# Antibody Fv design against a Leptolyngbyaceae EF-hand domain-containing protein

Target, an EF-hand domain-containing protein from unclassified Leptolyngbyaceae (possibly one domain of it): MLEEENLLQIIHRRLSADAQARLSYLRQRNEDGEITEMEHQELLNYVGRVEQQDVERTEALVRLAQVRGVELREFLENGEYL

Starting Fv, numbered sequentially along each chain: VH: QVQLQESGPGLVAPSQSLSITCTVSGFSLSDYRVNWVRQPPGKGLEWLGMISDLGKGYYNSALKSRLSISKDNSKSQVFLKMNSLHTDDTARYYCARQEHFSLRYWGQGTTVTVSS VL: DIVLTQSPASLSASVGETVTITCRASGNVTDLLAWYQQKQGKSPQLLVYYASSLADGVPSRFSGSGSGTQYSLKINSLQPDDFGSYYCQHLFFTSTFGGGTKLEIK

Structure prediction before any mutation:
């Protein structure tokens, strides 16, 4: 179903491997107290992107549970449906 | 065992700032979201905000201009700061760990009184 | 912003009775709704999450139901320990609580 295909695309969206590696590096610099002002702004941008994707993913998961007629608890807590 | 414990100043003067620390144990702040909730004496629960596992803050829209939430994962501490206090900010302040889009584990709360 | 309206605000009942508390949302909360019990002087305790899933350790005489904008908490065969305040909550990335329902012994 076309709606379900769109929901699955959103659910599976991830940062690229390079972006994830950069984010991990910046988080470590921040925890070590070595992060520069420019690096900190870059870190905040990545966190903003990841959090927005998490909001969209969660909304898509809830909608997919409705489309498939599955209880929310079973769906969100049981990865078999994904 | 999952535990949360709030520590705050007890008494604060109006117009000053409130700082409360939630110290957690039994889980990593990098894995779970922590929420702040308050309860004025004899009244209901009011959600203040949440800090995500990634460190992004979400806030009650009515309080957003005065409120900030931050954390230090390495110290297992979450921080609530509220500026420009009024006597209406007198309440018991709780931190709670989010699970299943609900608040499963709560601290005991700490009472803050805003008075001259 | 979602507003949750609980009814009734207070309720008197006897041990052994069945009571129902309702929570109306100003918009569809998609079953992301929890119920809490709070006894005087204590922290809130989770009863129900995802509208109808019972939290671990909660007696089966508690049940949650509803969908969309209308949700209910039902307590069958009230016990002395059930008296206190009850709150509904919608929690997604931001959150709101209902105004509460105080359940008193008649």
């Amino acid at each position: 179903m076309l709606e379900e295909e769109n929901l699955l695309q959103i659910i599976h969206r991830r940062l690229s491997a390079d972006a994830q590696a950069r984010l991990s590096y910046l988080r470590q610099r921040n925890e070590d107290g070595e992060i520069t002002e420019m690096e900190h702004q870059e870190l905040l941008n990545y966190v903003g992107r990841v959090e927005q994707q998490d909001v969209e993913r969660t909304e898509a998961l809830v909608r997919l549970a409705q489309v498939r007629g599955v209880e929310l608890r079973e769906f969100l807590e049981n990865g078999e449906y994904l | 065992q999952v535990q949360l414990q709030e520590s705050g100043p007890g008494l604060v003067a109006p117009s000053q700032s409130l700082s409360i620390t939630c110290t957690v144990s039994g889980f990593s702040l990098s894995d779970y979201r922590v929420n702040w909730v308050r309860q004025p004496p004899g009244k209901g629960l009011e959600w203040l905000g949440m800090i995500s596992d990634l460190g992004k803050g979400y806030y009650n829209s009515a309080l957003k201009s005065r409120l900030s939430i931050s954390k230090d994962n390495s110290k297992s501490q979450v921080f609530l700061k509220m500026n420009s206090l009024h006597t209406d900010d007198t309440a018991r302040y709780y931190c709670a760990r989010q699970e299943h889009f609900s608040l499963r584990y709560w601290g005991q709360g700490t009472t803050v009184t805003v008075s001259s | 912003d979602i507003v949750l309206t609980q009814s009734p605000a207070s309720l008197s009942a006897s041990v052994g009775e069945t009571v129902t508390i309702t929570c109306r949302a100003s918009g569809n909360v998609t079953d992301l709704l929890a119920w809490y019990q709070q006894k005087q002087g204590k922290s809130p305790q989770l009863l129900v999450y995802y509208a109808s899933s019972l939290a671990d350790g909660v007696p089966s005489r508690f049940s949650g139901s509803g969908s969309g904008t209308q949700y209910s908490l039902k307590i069958n065969s009230l016990q002395p320990d059930d008296f206190g305040s009850y709150y509904c909550q919608h929690l997604f990335f931001t959150s709101t609580f209902g105004g509460g329902t105080k359940l008193e012994i008649k």

Nothing was tested experimentally; all structures and binding effects are a model's predictions.

1. The first variant combined heavy-chain Tyr32→Thr with light-chain Ser52→Asp and Phe93→Tyr. Tyr32 and Ser52 had no lasting target contact, while Phe93, in CDR-L3, lay against target Asp54 and Val55. Predicted binding was improved, and all three mutations entered the parent sequence, the best design so far. Tyr93 kept the packing and added hydrogen bonds to target Thr58 and to the side chain and backbone of Asp54. Thr32 stayed clear of the target, and Asp52 sat near the like-charged target Glu71. The gain could not be assigned to any one mutation.

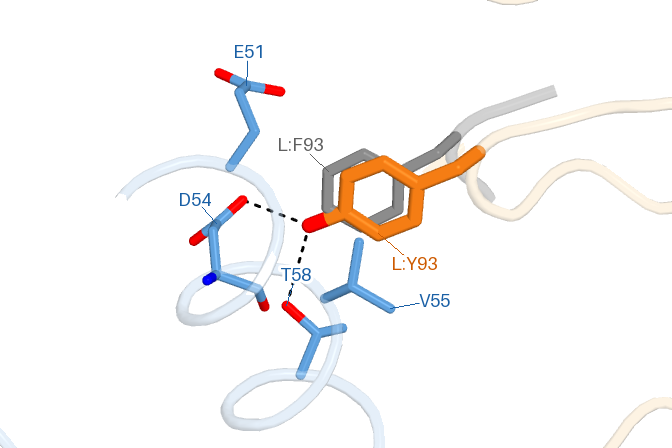
Light-chain Phe93→Tyr, with the old side chain in gray, the new one in orange, and target Glu51, Asp54, Val55 and Thr58 in blue. Here and below, any dashes link polar atoms that lie close in one sampled model; a bond that most other predictions lack is treated as absent in the text.

2. Heavy-chain Tyr58→Arg was made together with light-chain Phe92→Leu and Tyr93→Phe. Tyr58 had hydrogen-bonded to target Glu51, Phe92 had rested on target Thr58 and Glu59, and Tyr93 had made the contacts just described. The calculation strongly disfavored the variant, which was dropped. No reliable pose emerged, so the harm could not be located, although losing two aromatic rings and two hydroxyls at once may have left too little to hold the Fv in place.

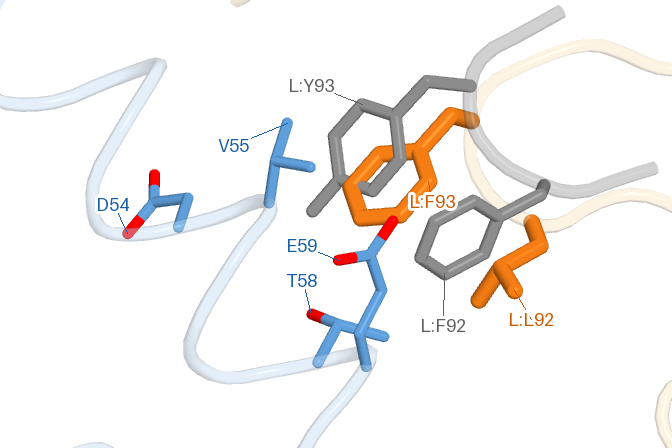
Light-chain Tyr93→Phe and Phe92→Leu beside target Asp54, Val55, Thr58 and Glu59.

3. This variant carried heavy-chain His100→Tyr and Phe101→Met, both in CDR-H3, and light-chain Tyr50→Ala in CDR-L2. His100 and Tyr50 had each touched and hydrogen-bonded to target Glu77. Tyr50 had also covered target Leu72, Arg73 and Leu76, and Phe101 had met target Thr58 and Leu76. Computed binding went down sharply, and the parent sequence stood. The model could not place the Fv with confidence, plausibly because both partners of Glu77 and much of the packing around Leu76 changed together.

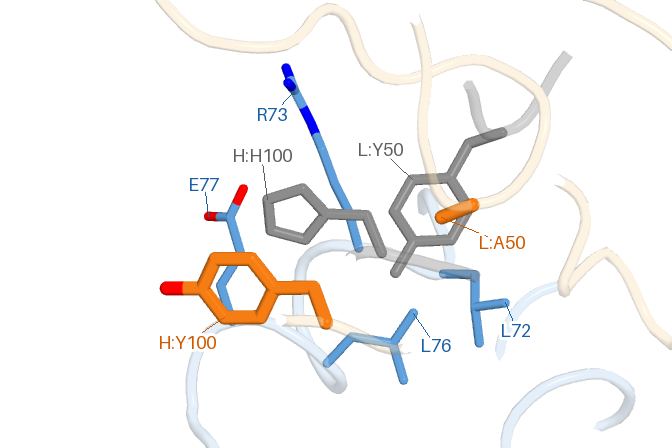
Light-chain Tyr50→Ala and heavy-chain His100→Tyr with target Leu72, Arg73, Leu76 and Glu77.

4. Light-chain Ser53→Thr altered a CDR-L2 residue that had only grazed target Arg73. It was predicted to be helpful and was carried forward. Thr53 packed against Arg73, while light-chain Tyr50 lost its contact with target Leu72. Threonine's extra methyl group may have suited the nonpolar stem of the arginine side chain.

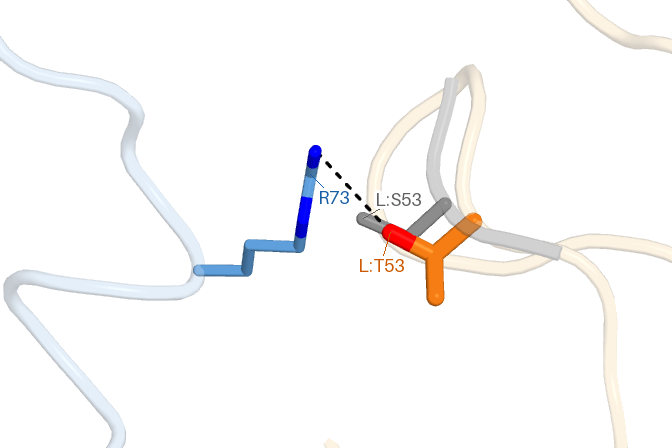
Light-chain Ser53→Thr next to target Arg73.

5. Light-chain Tyr93→Lys replaced the residue that had packed against target Asp54 and Val55 and hydrogen-bonded to Asp54 and Thr58. The mutation was predicted to impair binding severely and was not kept. No dependable complex was obtained. Lysine could in principle pair with Asp54, but a flexible, charged chain was probably a poor substitute for a flat ring on this helix surface.

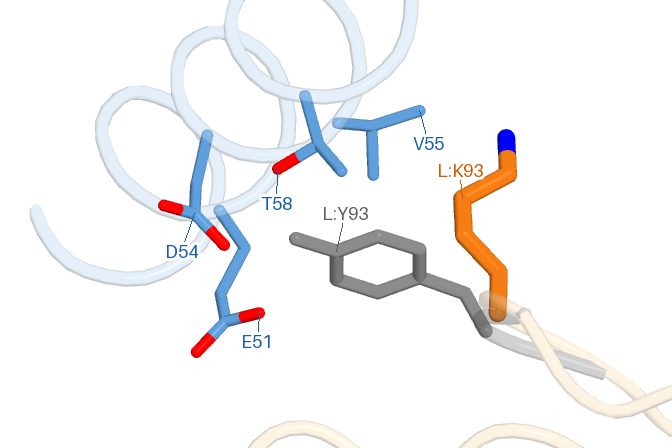
Light-chain Tyr93→Lys laid onto the parent sequence's pose, with target Glu51, Asp54, Val55 and Thr58.

6. In CDR-L1, light-chain Thr30→Gln changed the residue resting on target Val62. Predicted binding was reduced, so threonine stayed. Gln30 still touched Val62, and the contacts did not explain the loss. A short, branched side chain may simply fit against valine better than a long, polar one.

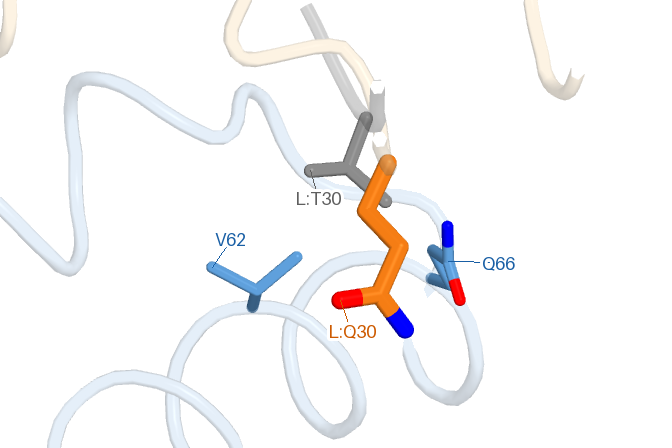
Light-chain Thr30→Gln near target Val62 and Gln66.

7. Light-chain Tyr93→Phe, now on its own, removed the hydroxyl from the residue that had hydrogen-bonded to target Asp54 and Thr58. Predicted binding was essentially unchanged, and the parent sequence kept Tyr93. Phe93 packed against target Asp54, Val55 and Thr58 without hydrogen bonds, and light-chain Thr53 lost its packing on target Arg73. Set beside the lysine result, this suggested that the ring mattered more than the hydroxyl. It also cast doubt on those hydrogen bonds as the source of the gain in variant 1.

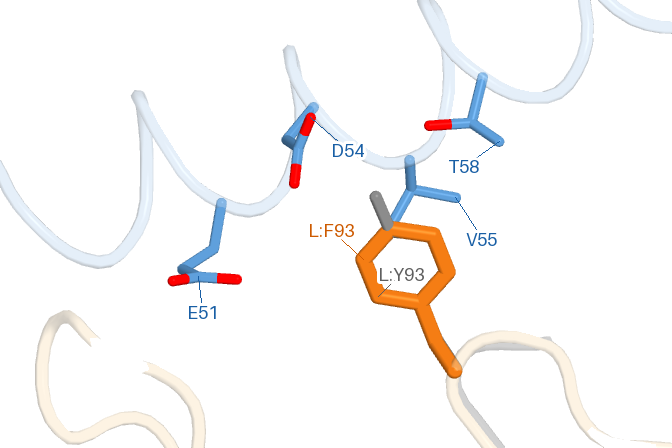
Light-chain Tyr93→Phe with target Glu51, Asp54, Val55 and Thr58.

8. Heavy-chain Asp53→Arg reversed the charge of a CDR-H2 residue that had sat close to target Glu51. The calculation favored this variant, and it became the parent sequence. Arg53 formed no salt bridge and merely brushed target Arg27. The benefit therefore probably came from relieving the repulsion between neighboring carboxylates, more than from any new contact.

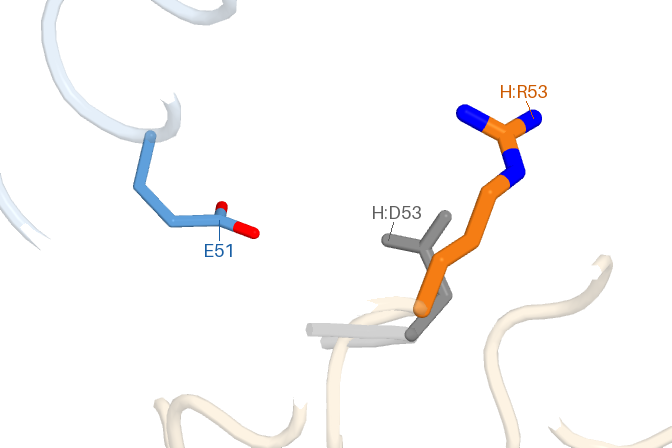
Heavy-chain Asp53→Arg near target Glu51.

9. Light-chain Leu91→Val shortened a CDR-L3 residue that had made no persistent contact with the target. It was predicted to be harmless but brought no clear gain, and leucine was retained. Val91 did not engage the target either, which probably explained why this conservative change mattered so little.

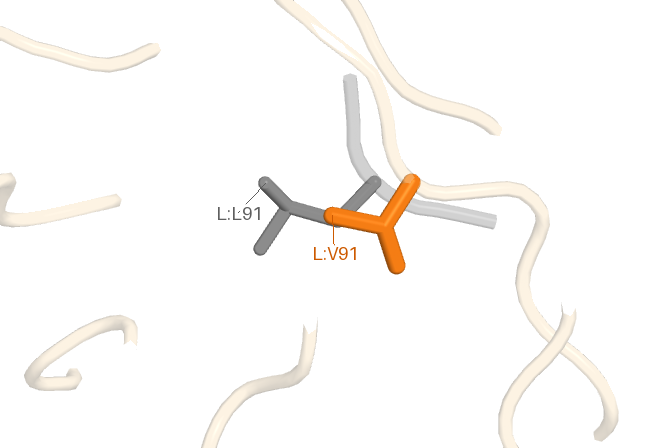
Light-chain Leu91→Val, with no target residue close enough to be drawn.

10. Heavy-chain Arg53→Gln was combined with light-chain Tyr50→Ala and Thr53→Trp. Arg53 had skimmed target Arg27, and Thr53 had leaned on target Arg73. Tyr50 had packed against target Arg73, Leu76 and Glu77 and hydrogen-bonded to Glu77. Computed binding fell steeply, and the variant was set aside. Trp53 still lay on Arg73, but neither Gln53 nor Ala50 kept a stable target contact. Losing the broad contact of Tyr50 was the likeliest cause, in line with variant 3, although that mutation was never tried alone.

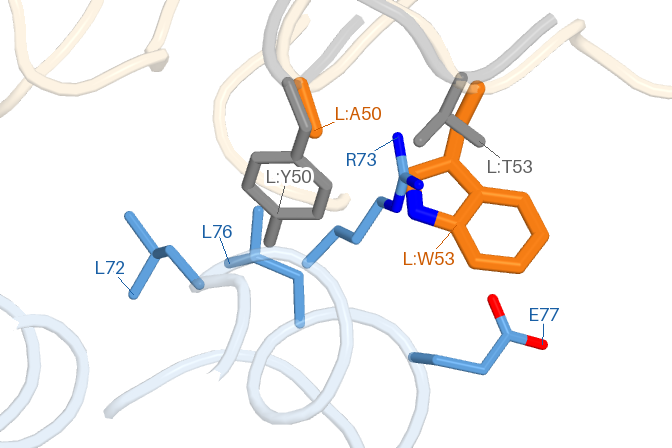
Light-chain Tyr50→Ala and Thr53→Trp with target Leu72, Arg73, Leu76 and Glu77.

11. Heavy-chain Ser52→Asp changed a CDR-H2 residue that had hydrogen-bonded to target Glu51. It was predicted to be very harmful and was discarded. The model settled on no convincing pose. Aspartate presumably replaced a hydrogen-bond donor with a negative charge facing the glutamate, the kind of repulsion that variant 8 appeared to have relieved one position away.

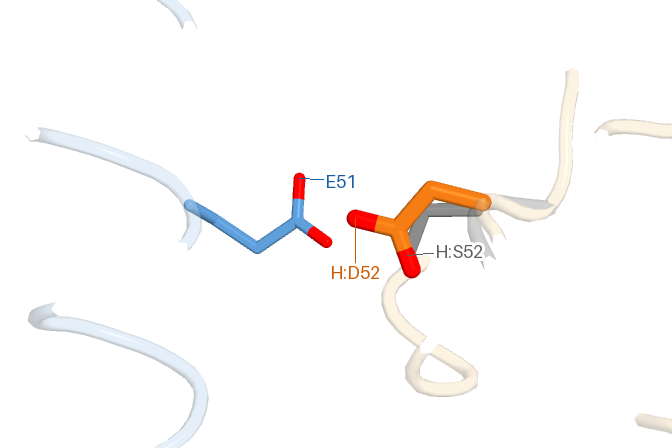
Heavy-chain Ser52→Asp laid onto the parent sequence's pose, beside target Glu51.

12. Heavy-chain Lys56→Thr was joined by light-chain Leu32→Arg and Phe92→Tyr. Lys56 had lain along target Glu51, Leu32 against target Leu72, and Phe92 on target Thr58 and Glu59. Predicted binding was greatly reduced, and none of the mutations was kept. The pose was too uncertain to show new contacts. Possible causes included the loss of a positive charge near Glu51, a charge forced into a leucine contact, and an added hydroxyl crowding the target helix.

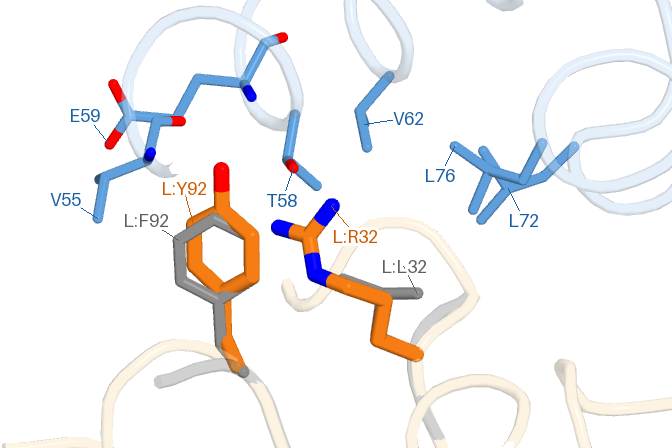
Light-chain Phe92→Tyr and Leu32→Arg laid onto the parent sequence's pose, with target Val55, Thr58, Glu59, Val62, Leu72 and Leu76.

13. This variant combined heavy-chain His100→Tyr with light-chain Phe92→Tyr and Tyr93→Pro. His100 had hydrogen-bonded to target Glu77, while Phe92 and Tyr93 had together covered target Asp54, Val55, Thr58 and Glu59. It was heavily disfavored by the calculation, leaving the parent sequence in place. No trustworthy pose was found. Proline removed the ring at position 93 and may have distorted CDR-L3, but the two new tyrosines could also have contributed, as each had appeared in an earlier disfavored variant.

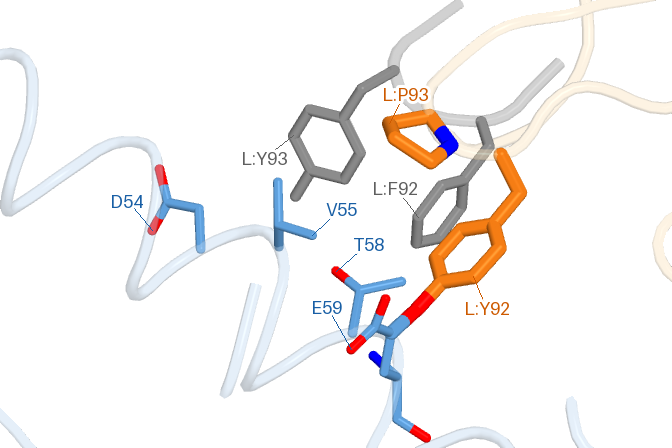
Light-chain Phe92→Tyr and Tyr93→Pro beside target Asp54, Val55, Thr58 and Glu59.

14. Heavy-chain Tyr58→Val put a small, branched side chain in place of a CDR-H2 hydrogen-bond partner of target Glu51. Computed binding went down by a wide margin, and tyrosine was kept. The Fv could not be positioned reliably. Valine can neither reach as far nor donate a side-chain hydrogen bond. Arginine, which can do both, had been part of the disfavored variant 2, so the rigid ring may have mattered too.

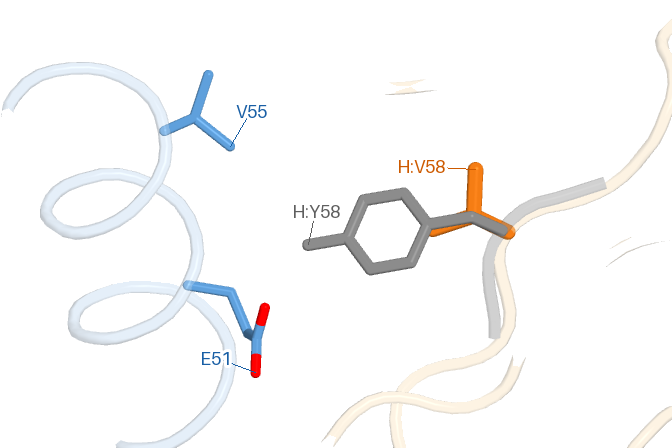
Heavy-chain Tyr58→Val laid onto the parent sequence's pose, with target Glu51 and Val55.

15. Light-chain Phe92→Leu, made alone, replaced the ring that had spanned target Thr58 and Glu59. It was predicted to impair binding greatly and was not adopted. Leu92 still touched Thr58 but no longer packed on Glu59. Hydrophobicity alone did not seem to be enough where a broad, flat side chain had covered both residues. This mutation could by itself have accounted for much of the predicted loss in variant 2.

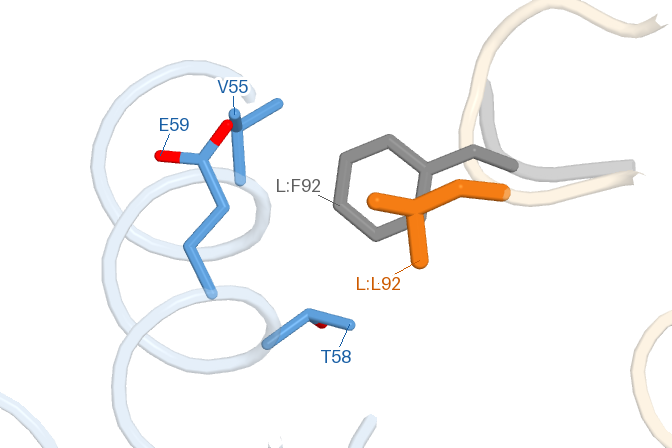
Light-chain Phe92→Leu with target Val55, Thr58 and Glu59.

The best design overall was variant 8, carrying heavy-chain Tyr32→Thr and Asp53→Arg and light-chain Ser52→Asp, Ser53→Thr and Phe93→Tyr. Its predicted binding was much improved over the start, and its interface was modelled with moderate confidence.

Final Fv: VH: QVQLQESGPGLVAPSQSLSITCTVSGFSLSDTRVNWVRQPPGKGLEWLGMISRLGKGYYNSALKSRLSISKDNSKSQVFLKMNSLHTDDTARYYCARQEHFSLRYWGQGTTVTVSS VL: DIVLTQSPASLSASVGETVTITCRASGNVTDLLAWYQQKQGKSPQLLVYYADTLADGVPSRFSGSGSGTQYSLKINSLQPDDFGSYYCQHLFYTSTFGGGTKLEIK

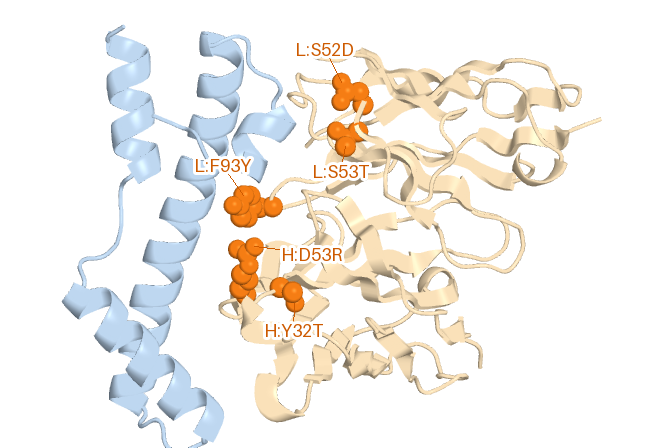
The whole final complex, with the target in pale blue, the Fv in pale orange and the side chains that differ from the start as orange spheres.

Around target Glu51, the predictions favored hydroxyl donors at heavy-chain Ser52 and Tyr58, with Lys56 alongside and arginine over aspartate at heavy-chain position 53. Nearby, heavy-chain Arg33 formed a salt bridge with target Asp54, Leu54 packed on target Arg27, Val47 and Val50, and framework Asn73 hydrogen-bonded to target Glu31. None of those three heavy-chain residues was varied.

Along the target helix from Asp54 to Val62, the predictions favored aromatic rings: phenylalanine at light-chain position 92, and either tyrosine or phenylalanine at 93. Compact light-chain Thr30 was preferred to glutamine against target Val62.

At target Leu72 to Glu77, threonine was favored over serine at light-chain position 53. Light-chain Leu32 and Tyr50 and heavy-chain His100 and Phe101 supplied the remaining packing and the hydrogen bonds to Glu77. They appeared worth keeping, although they were changed only in combinations.

Above all, the predictions argued against placing acidic side chains beside target Glu51, shrinking the interface aromatics, or trading a packed ring for a flexible, charged side chain.